Minibinder mutants against a DUF1788 domain protein

The target is a DUF1788 domain-containing protein from Lactobacillaceae.

Target sequence: MEEFETLSDKFERLEKKILKEDFQNNAGLSNEIGYYIFTYNPKLELEVRDRIIDLQKNMSSSLSIKIFNIYEVVMDYINHFQYQQPLIQMEKSDGLNEVSVQINNVLEMDEDNNIIVQHINSNLQSTKSVIFLTGIGQIYPILRAHKILNTMTQIIDQYPVIMFYPGNYDGLNLKAFGKVEDSNYYRAFSI

Starting binder: MSEEERKKLIEFLRKKLEEKFILILIKGFSIPEVMEEIEKAIEEGDYEKAKRIAEEFLKEVEER

Backbone model:
């Protein structure tokens, strides 16, 4: 395949893929992780967001698509515990790296069953579903895509998962926004 | 301005925004979105517009 793929072409391919029964039956896979990365040009962020919503709506009679915006999950948690002002002050006094460490600690990201994974798992149903992870660009670099995927794969393995990633992925390395080397080793399929 | 100098300006402005990353994040703004406007201004050769976009963005973040 030598042609440049447009965003529309990529979404059409995605749509066809998620409608296939073997994709939807991910929960039966024994030795493989049904985790996938949909990369996109960061300049198209708003269009990608709109297309994800349209896809979920258009599929609603055939397939349950559960969308988790990681940025919103994190902000809801921070707001619930009123961490906003302490975190802003910590950035002023100690810098972004220290705040990032603290946010990761609060979210329990050293554990596979961390706050993000617990939230997602508690909002899943027994019906056949596909999980979409969004909001990755908004939370980068506080939460790295590979960390979310590595912890989540240990707990949530009965549903196919697609992470929408503003950057590149070659099957081994993630590059945020097409420019920044973002990750170490990871096991996911490129869409 | 040379292509190398343009890339340095883009990176300089990005780092200025990143000095207030948590504030920007918590207030719901987007560094990638504003950087798109900044890069477009730089591609058009309007370097003062690029700096102004960054300055006005940070002012809005502080004021909201």
């Amino acid at each position: 395949m030598e042609e440049f793929e447009t965003l529309s072409d990529k979404f059409e391919r995605l749509e066809k893929k998620i409608l296939k029964e073997d994709f939807q039956n991910n929960a039966g896979l024994s030795n493989e992780i049904g985790y996938y990365i949909f990369t996109y040009n960061p300049k198209l962020e708003l269009e990608v967001r709109d297309r994800i919503i349209d896809l979920q709506k258009n599929m609603s009679s055939s397939l349950s698509i559960k969308i988790f915006n990681i940025y919103e999950v994190v902000m809801d948690y921070i707001n619930h515990f009123q961490y906003q002002q302490p975190l802003i002050q910590m950035e002023k006094s100690d810098g972004l790296n220290e705040v990032s460490v603290q946010i990761n600690n609060v979210l329990e990201m050293d554990e596979d069953n961390n706050i993000i994974v617990q939230h997602i798992n508690s909002n899943l149903q027994s019906t056949k579903s596909v999980i979409f992870l969004t909001g990755i660009g908004q939370i980068y670099p506080i939460l790295r895509a590979h960390k979310i995927l590595n912890t989540m794969t240990q707990i949530i393995d009965q549903y196919p998962v697609i992470m929408f990633y503003p950057g590149n992925y070659d099957g081994l390395n993630l590059k945020a926004f097409g420019k920044v080397e973002d990750s170490n080793y990871y096991r996911a399929f490129s869409i | 301005m040379s292509e190398e100098e343009r890339k340095k300006l883009i990176e300089f402005l990005r780092k200025k925004l990143e000095e207030k990353f948590i504030l920007i994040l918590i207030k719901g703004f987007s560094i990638p979105e504003v950087m798109e406007e900044i890069e477009k201004a730089i591609e058009e050769g309007d370097y003062e517009k690029a700096k102004r976009i960054a300055e006005e963005f940070l002012k809005e973040v502080e004021e909201r």

All structures here are predictions, and every binding outcome is computed from their interfaces rather than measured.

1. Leu25 to Phe. In the binder's first helix, Leu25 rests against target Tyr71, Met75 and Ile139, and its backbone hydrogen-bonds to Tyr71. The mutation is predicted to be tolerated, without a gain. Its placement is uncertain, but this hydrophobic patch may have room for a ring. The starting design remains the parent, the best design so far.

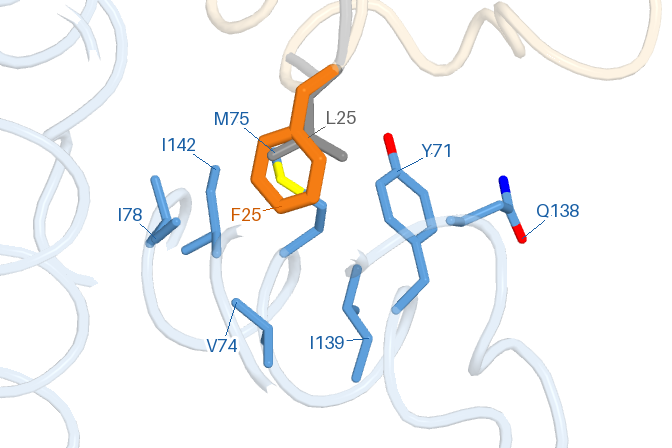
Leu25 to Phe near target Tyr71, Met75 and Ile139, with the old side chain gray, the new one orange and target residues blue. Each close-up shows one of several predicted models, with close polar atoms joined by dashes; the text follows the consensus of the predictions, so the two can differ.

2. Lys20 to Arg, Ile22 to Gln and Leu25 to Met. Binder Lys20 grazes target Glu91, while Ile22 nestles among target Leu87, Glu91, Leu96, Val99 and Ile142. The combination is computed to be unfavorable. No reliable pose emerges. A polar amide in that largely hydrophobic pocket is a plausible cause, though not an isolated one.

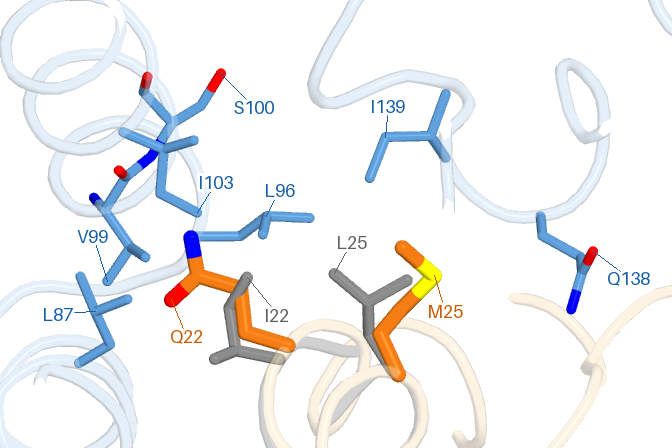
Ile22 to Gln and Leu25 to Met, overlaid on the parent's pose near target Leu87, Val99 and Ile139.

3. Glu18 to Tyr and Phe21 to Val. In the first helix, Glu18 brushes target Glu91 and Leu96, and Phe21 lies against target Leu96, Tyr140, Pro141 and Ile142. This mutant is predicted to diminish binding. Its contacts are unresolved. Valine probably covers less of this surface than the ring does, but the tyrosine could also contribute.

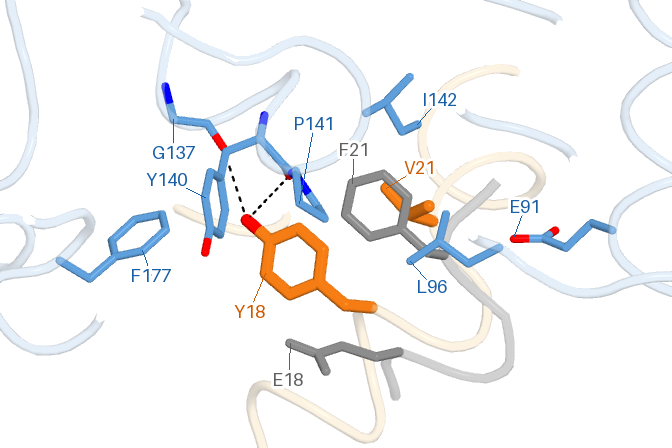
Phe21 to Val and Glu18 to Tyr near target Leu96, Tyr140, Pro141 and Ile142.

4. Ile22 to His and Glu33 to Asp. Ile22 occupies the target's Leu87 and Val99 pocket, and Glu33, in the binder's second helix, skims target Leu46 and Arg49. The pair is predicted to be damaging. The model cannot place the mutant confidently, but a polar ring seems a poor match for the aliphatic pocket.

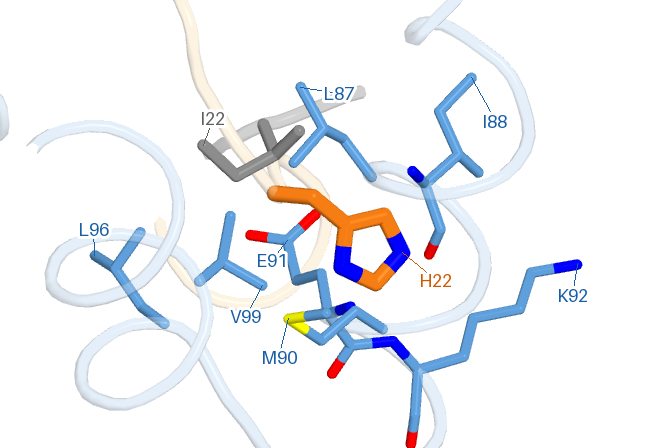
Ile22 to His, overlaid on the parent's pose near target Leu87, Leu96 and Val99.

5. Glu36 to Ala. This second-helix glutamate leans on target Lys43. The mutation is computed to be neutral and is not carried forward. Ala36 has no consistent partner, while binder Glu11 gains a salt bridge to target Lys179 and binder Ile26 reaches target Met75. The glutamate appears dispensable.

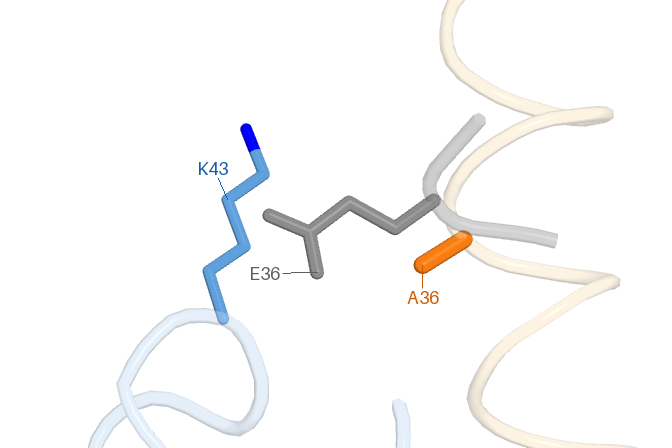
Glu36 to Ala beside target Lys43.

6. Lys20 to Phe and Ile22 to Ser. Lys20 sits at the fringe near target Glu91, and Ile22 fills the neighboring pocket. Together the mutations are predicted to diminish binding. The pose is uncertain. A small, polar serine would likely leave the pocket underfilled, although the phenylalanine's share is unknown.

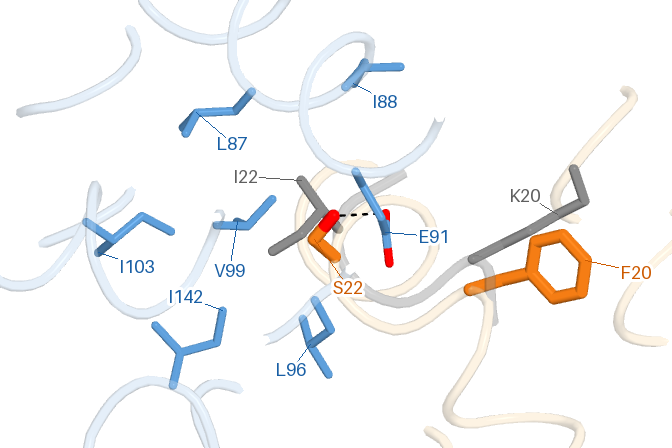
Ile22 to Ser and Lys20 to Phe near target Leu87, Glu91 and Val99.

7. Leu25 to Val. The binder's leucine meets target Tyr71, Met75 and Ile139. Shortening it is computed to be unfavorable. No dependable contacts can be assigned, but valine may fall short of the patch, and its beta-branching suits a helix less well.

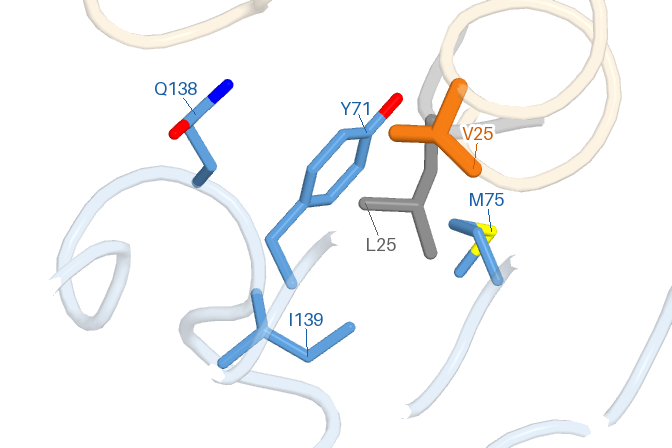
Leu25 to Val near target Tyr71, Met75 and Ile139.

8. Glu33 to Leu. The binder's glutamate makes only glancing contact with target Leu46 and Arg49. This mutation is predicted to boost binding, and the mutant becomes the parent. Leu33 settles against target Glu45 and Leu46, and binder Glu43 gains a salt bridge to target Lys43. Leucine probably buries nonpolar surface while removing a negative charge near Glu45.

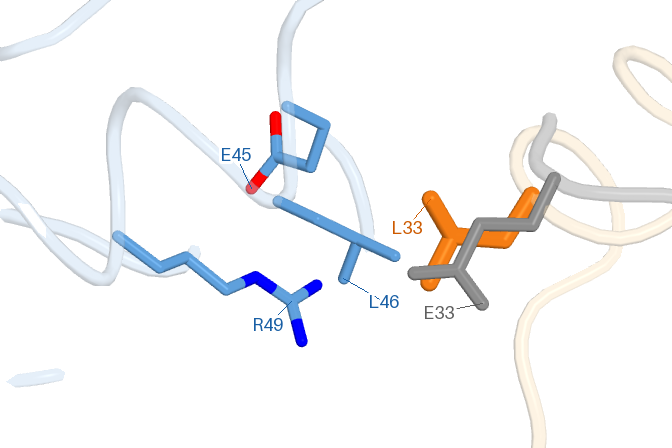
Glu33 to Leu near target Glu45, Leu46 and Arg49.

9. Arg14 to Ile, Leu25 to Phe and Glu36 to Lys. First-helix Arg14 lies near the like charge of target Lys179, Leu25 covers the target's Tyr71 patch, and Glu36 touches target Lys43. The set is predicted to be damaging. With no trustworthy pose, the cause is open. Lys36 might repel Lys43, and losing Arg14 may also matter.

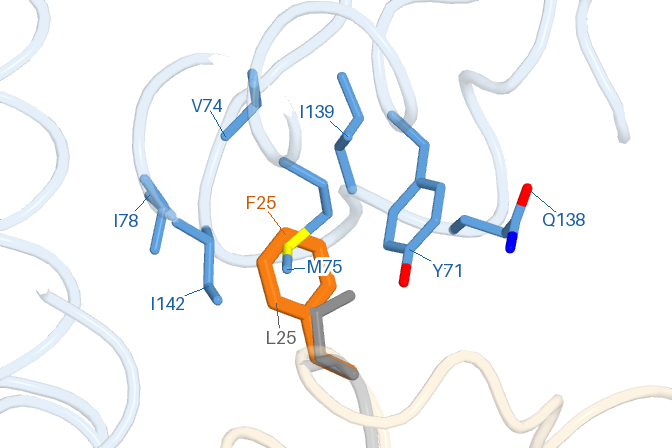
Leu25 to Phe near target Tyr71, Met75, Ile78 and Ile139.

10. Ile22 to Pro, Pro32 to Trp and Val61 to Ile. Ile22 sits in its pocket and hydrogen-bonds to target Glu91 through its backbone. Second-helix Pro32 touches target Phe177, and third-helix Val61 has no regular target contact. This mutant is computed to be strongly unfavorable. Its position is unresolved. Proline lacks a backbone NH and could distort the first helix, and tryptophan may crowd the surface around Phe177.

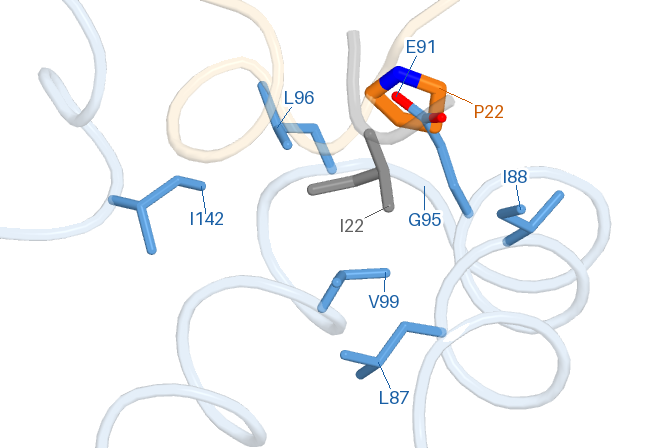
Ile22 to Pro, overlaid on the parent's pose near target Leu87, Glu91 and Val99.

11. Ile22 to Trp. In the current parent, Ile22 is surrounded by target Leu87, Ile88, Glu91, Leu96 and Val99. This single mutation is predicted to diminish binding sharply. No convincing pose results. Hydrophobicity alone seems insufficient here, as the rigid indole is probably too bulky for the pocket.

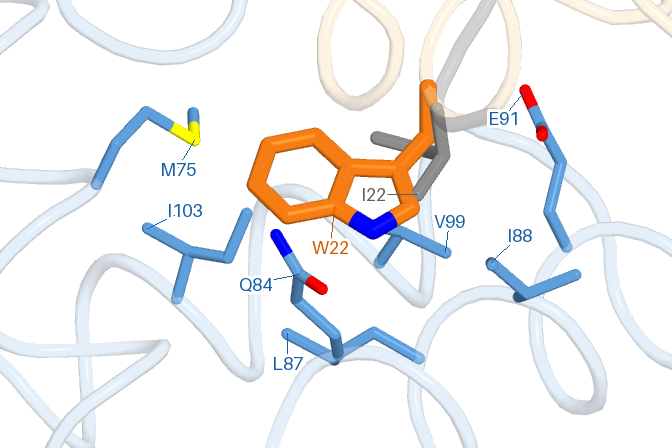
Ile22 to Trp near target Leu87, Ile88, Glu91 and Val99.

12. Leu23 to Gly and Glu36 to Asp. First-helix Leu23 lies against target Ile88, and Glu36 against target Lys43. The prediction is that the pair is damaging. The new contacts are unclear. Glycine removes a hydrophobic side chain and may loosen the helix, making it the likelier cause, since position 36 accepts alanine.

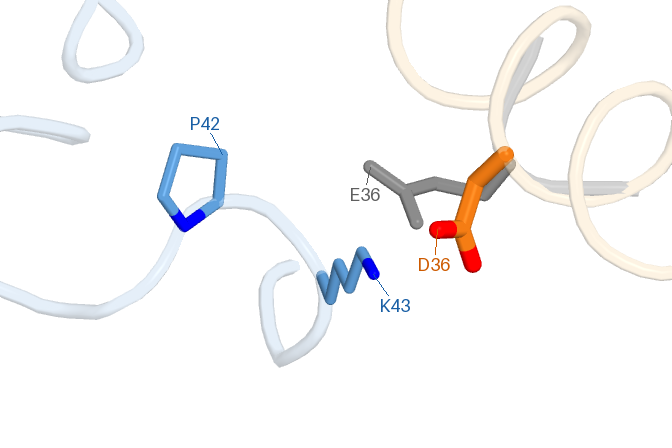
Glu36 to Asp, overlaid on the parent's pose near target Pro42 and Lys43.

13. Arg14 to Ala. The binder's arginine holds a positive charge close to target Lys179. Removing it is computed to be unfavorable. The mutant has no well-defined pose, and the contacts do not explain the result, since relieving a repulsion would be expected to help.

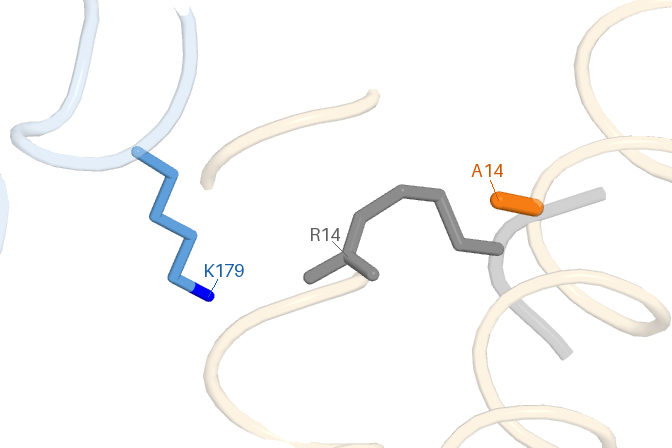
Arg14 to Ala beside target Lys179.

14. Ile31 to Leu and Leu33 to Glu. In the second helix, Ile31 has no lasting target contact, while Leu33 meets target Glu45 and Leu46. The two are predicted to diminish binding. The placement is doubtful, but restoring the glutamate probably undoes the gain of mutant 8.

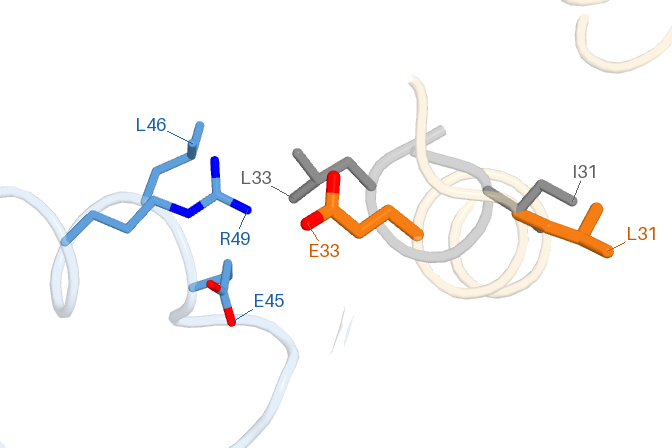
Leu33 to Glu and Ile31 to Leu near target Glu45, Leu46 and Arg49.

15. Glu19 to Lys and Glu36 to Ala. First-helix Glu19 just reaches target Glu91, and Glu36 rests on target Lys43. This mutant is predicted to be advantageous and becomes the parent. Lys19 still only brushes Glu91, and Ala36 has no stable contact. Reversing the charge near Glu91 may help, given that Ala36 alone is neutral in mutant 5, although that mutant has a different parent.

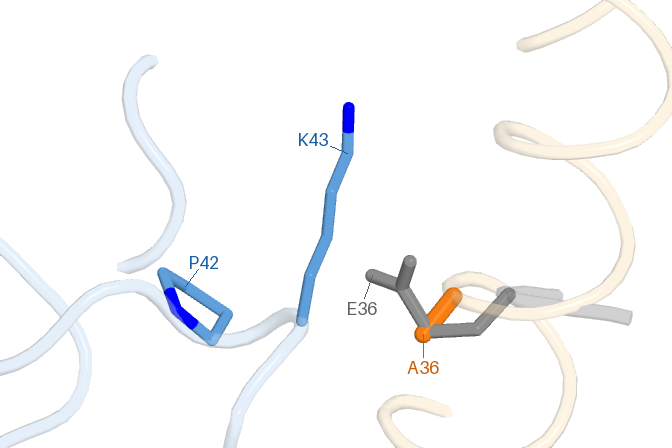
Glu36 to Ala near target Pro42 and Lys43.

16. Ile22 to Met, Leu25 to Phe and Lys40 to Glu. Ile22 and Leu25 occupy their hydrophobic sites, and second-helix Lys40 has no persistent target contact. The combination is computed to be favorable and is kept. Met22 retains the pocket contacts except target Leu96, Phe25 adds target Ile78, and Glu40 forms a salt bridge with target Lys43. The pose shifts: binder Glu18, Ile26 and Ile31 gain contacts with target Leu96, Tyr71 and Tyr140, respectively. Meanwhile, binder Phe29 and Ser30 leave target Gln138, and Leu33 leaves target Leu46. A flexible methionine, a larger ring and a complementary charge may all help, but none can be credited alone.

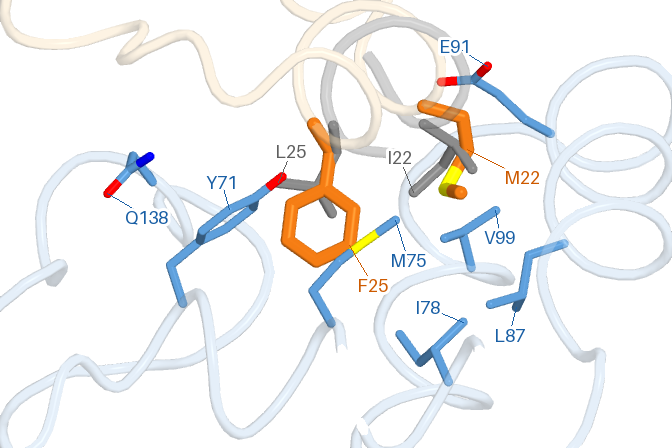
Ile22 to Met and Leu25 to Phe near target Tyr71, Ile78, Leu87 and Val99.

Mutant 16 is the best design overall, with a confidently modelled interface and predicted binding far better than the start's. It carries Lys19, Met22, Phe25, Leu33, Ala36 and Glu40.

Final binder: MSEEERKKLIEFLRKKLEKKFMLIFIKGFSIPLVMAEIEEAIEEGDYEKAKRIAEEFLKEVEER

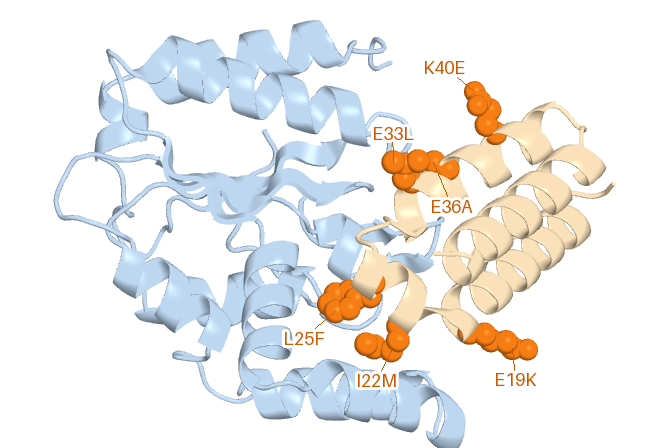
The final complex, with the target pale blue, the binder pale orange and side chains that differ from the start as orange spheres.

For this target, the predictions favor a hydrophobic face on the binder's first helix. Phe21 covers target Leu96, Pro141 and Ile142. Position 22 suits isoleucine or methionine, against target Leu87, Ile88 and Val99. Position 25 suits leucine or phenylalanine, against target Tyr71, Met75 and Ile139, with Ile26 alongside. Backbone hydrogen bonds to target Glu91, Tyr71 and Gln138 accompany this packing.

On the second helix, the favored design has Pro32 against target Tyr140 and Phe177, and leucine rather than glutamate at 33. It also places opposite charges near target Glu91 and Lys43, through Lys19 and Glu40, though neither is tested alone.

The predictions argue against Trp22, Val25 and replacing Arg14 with alanine. With less certainty, because they appear only in combinations, they also disfavor polar residues or proline at 22, valine at 21 and glycine at 23.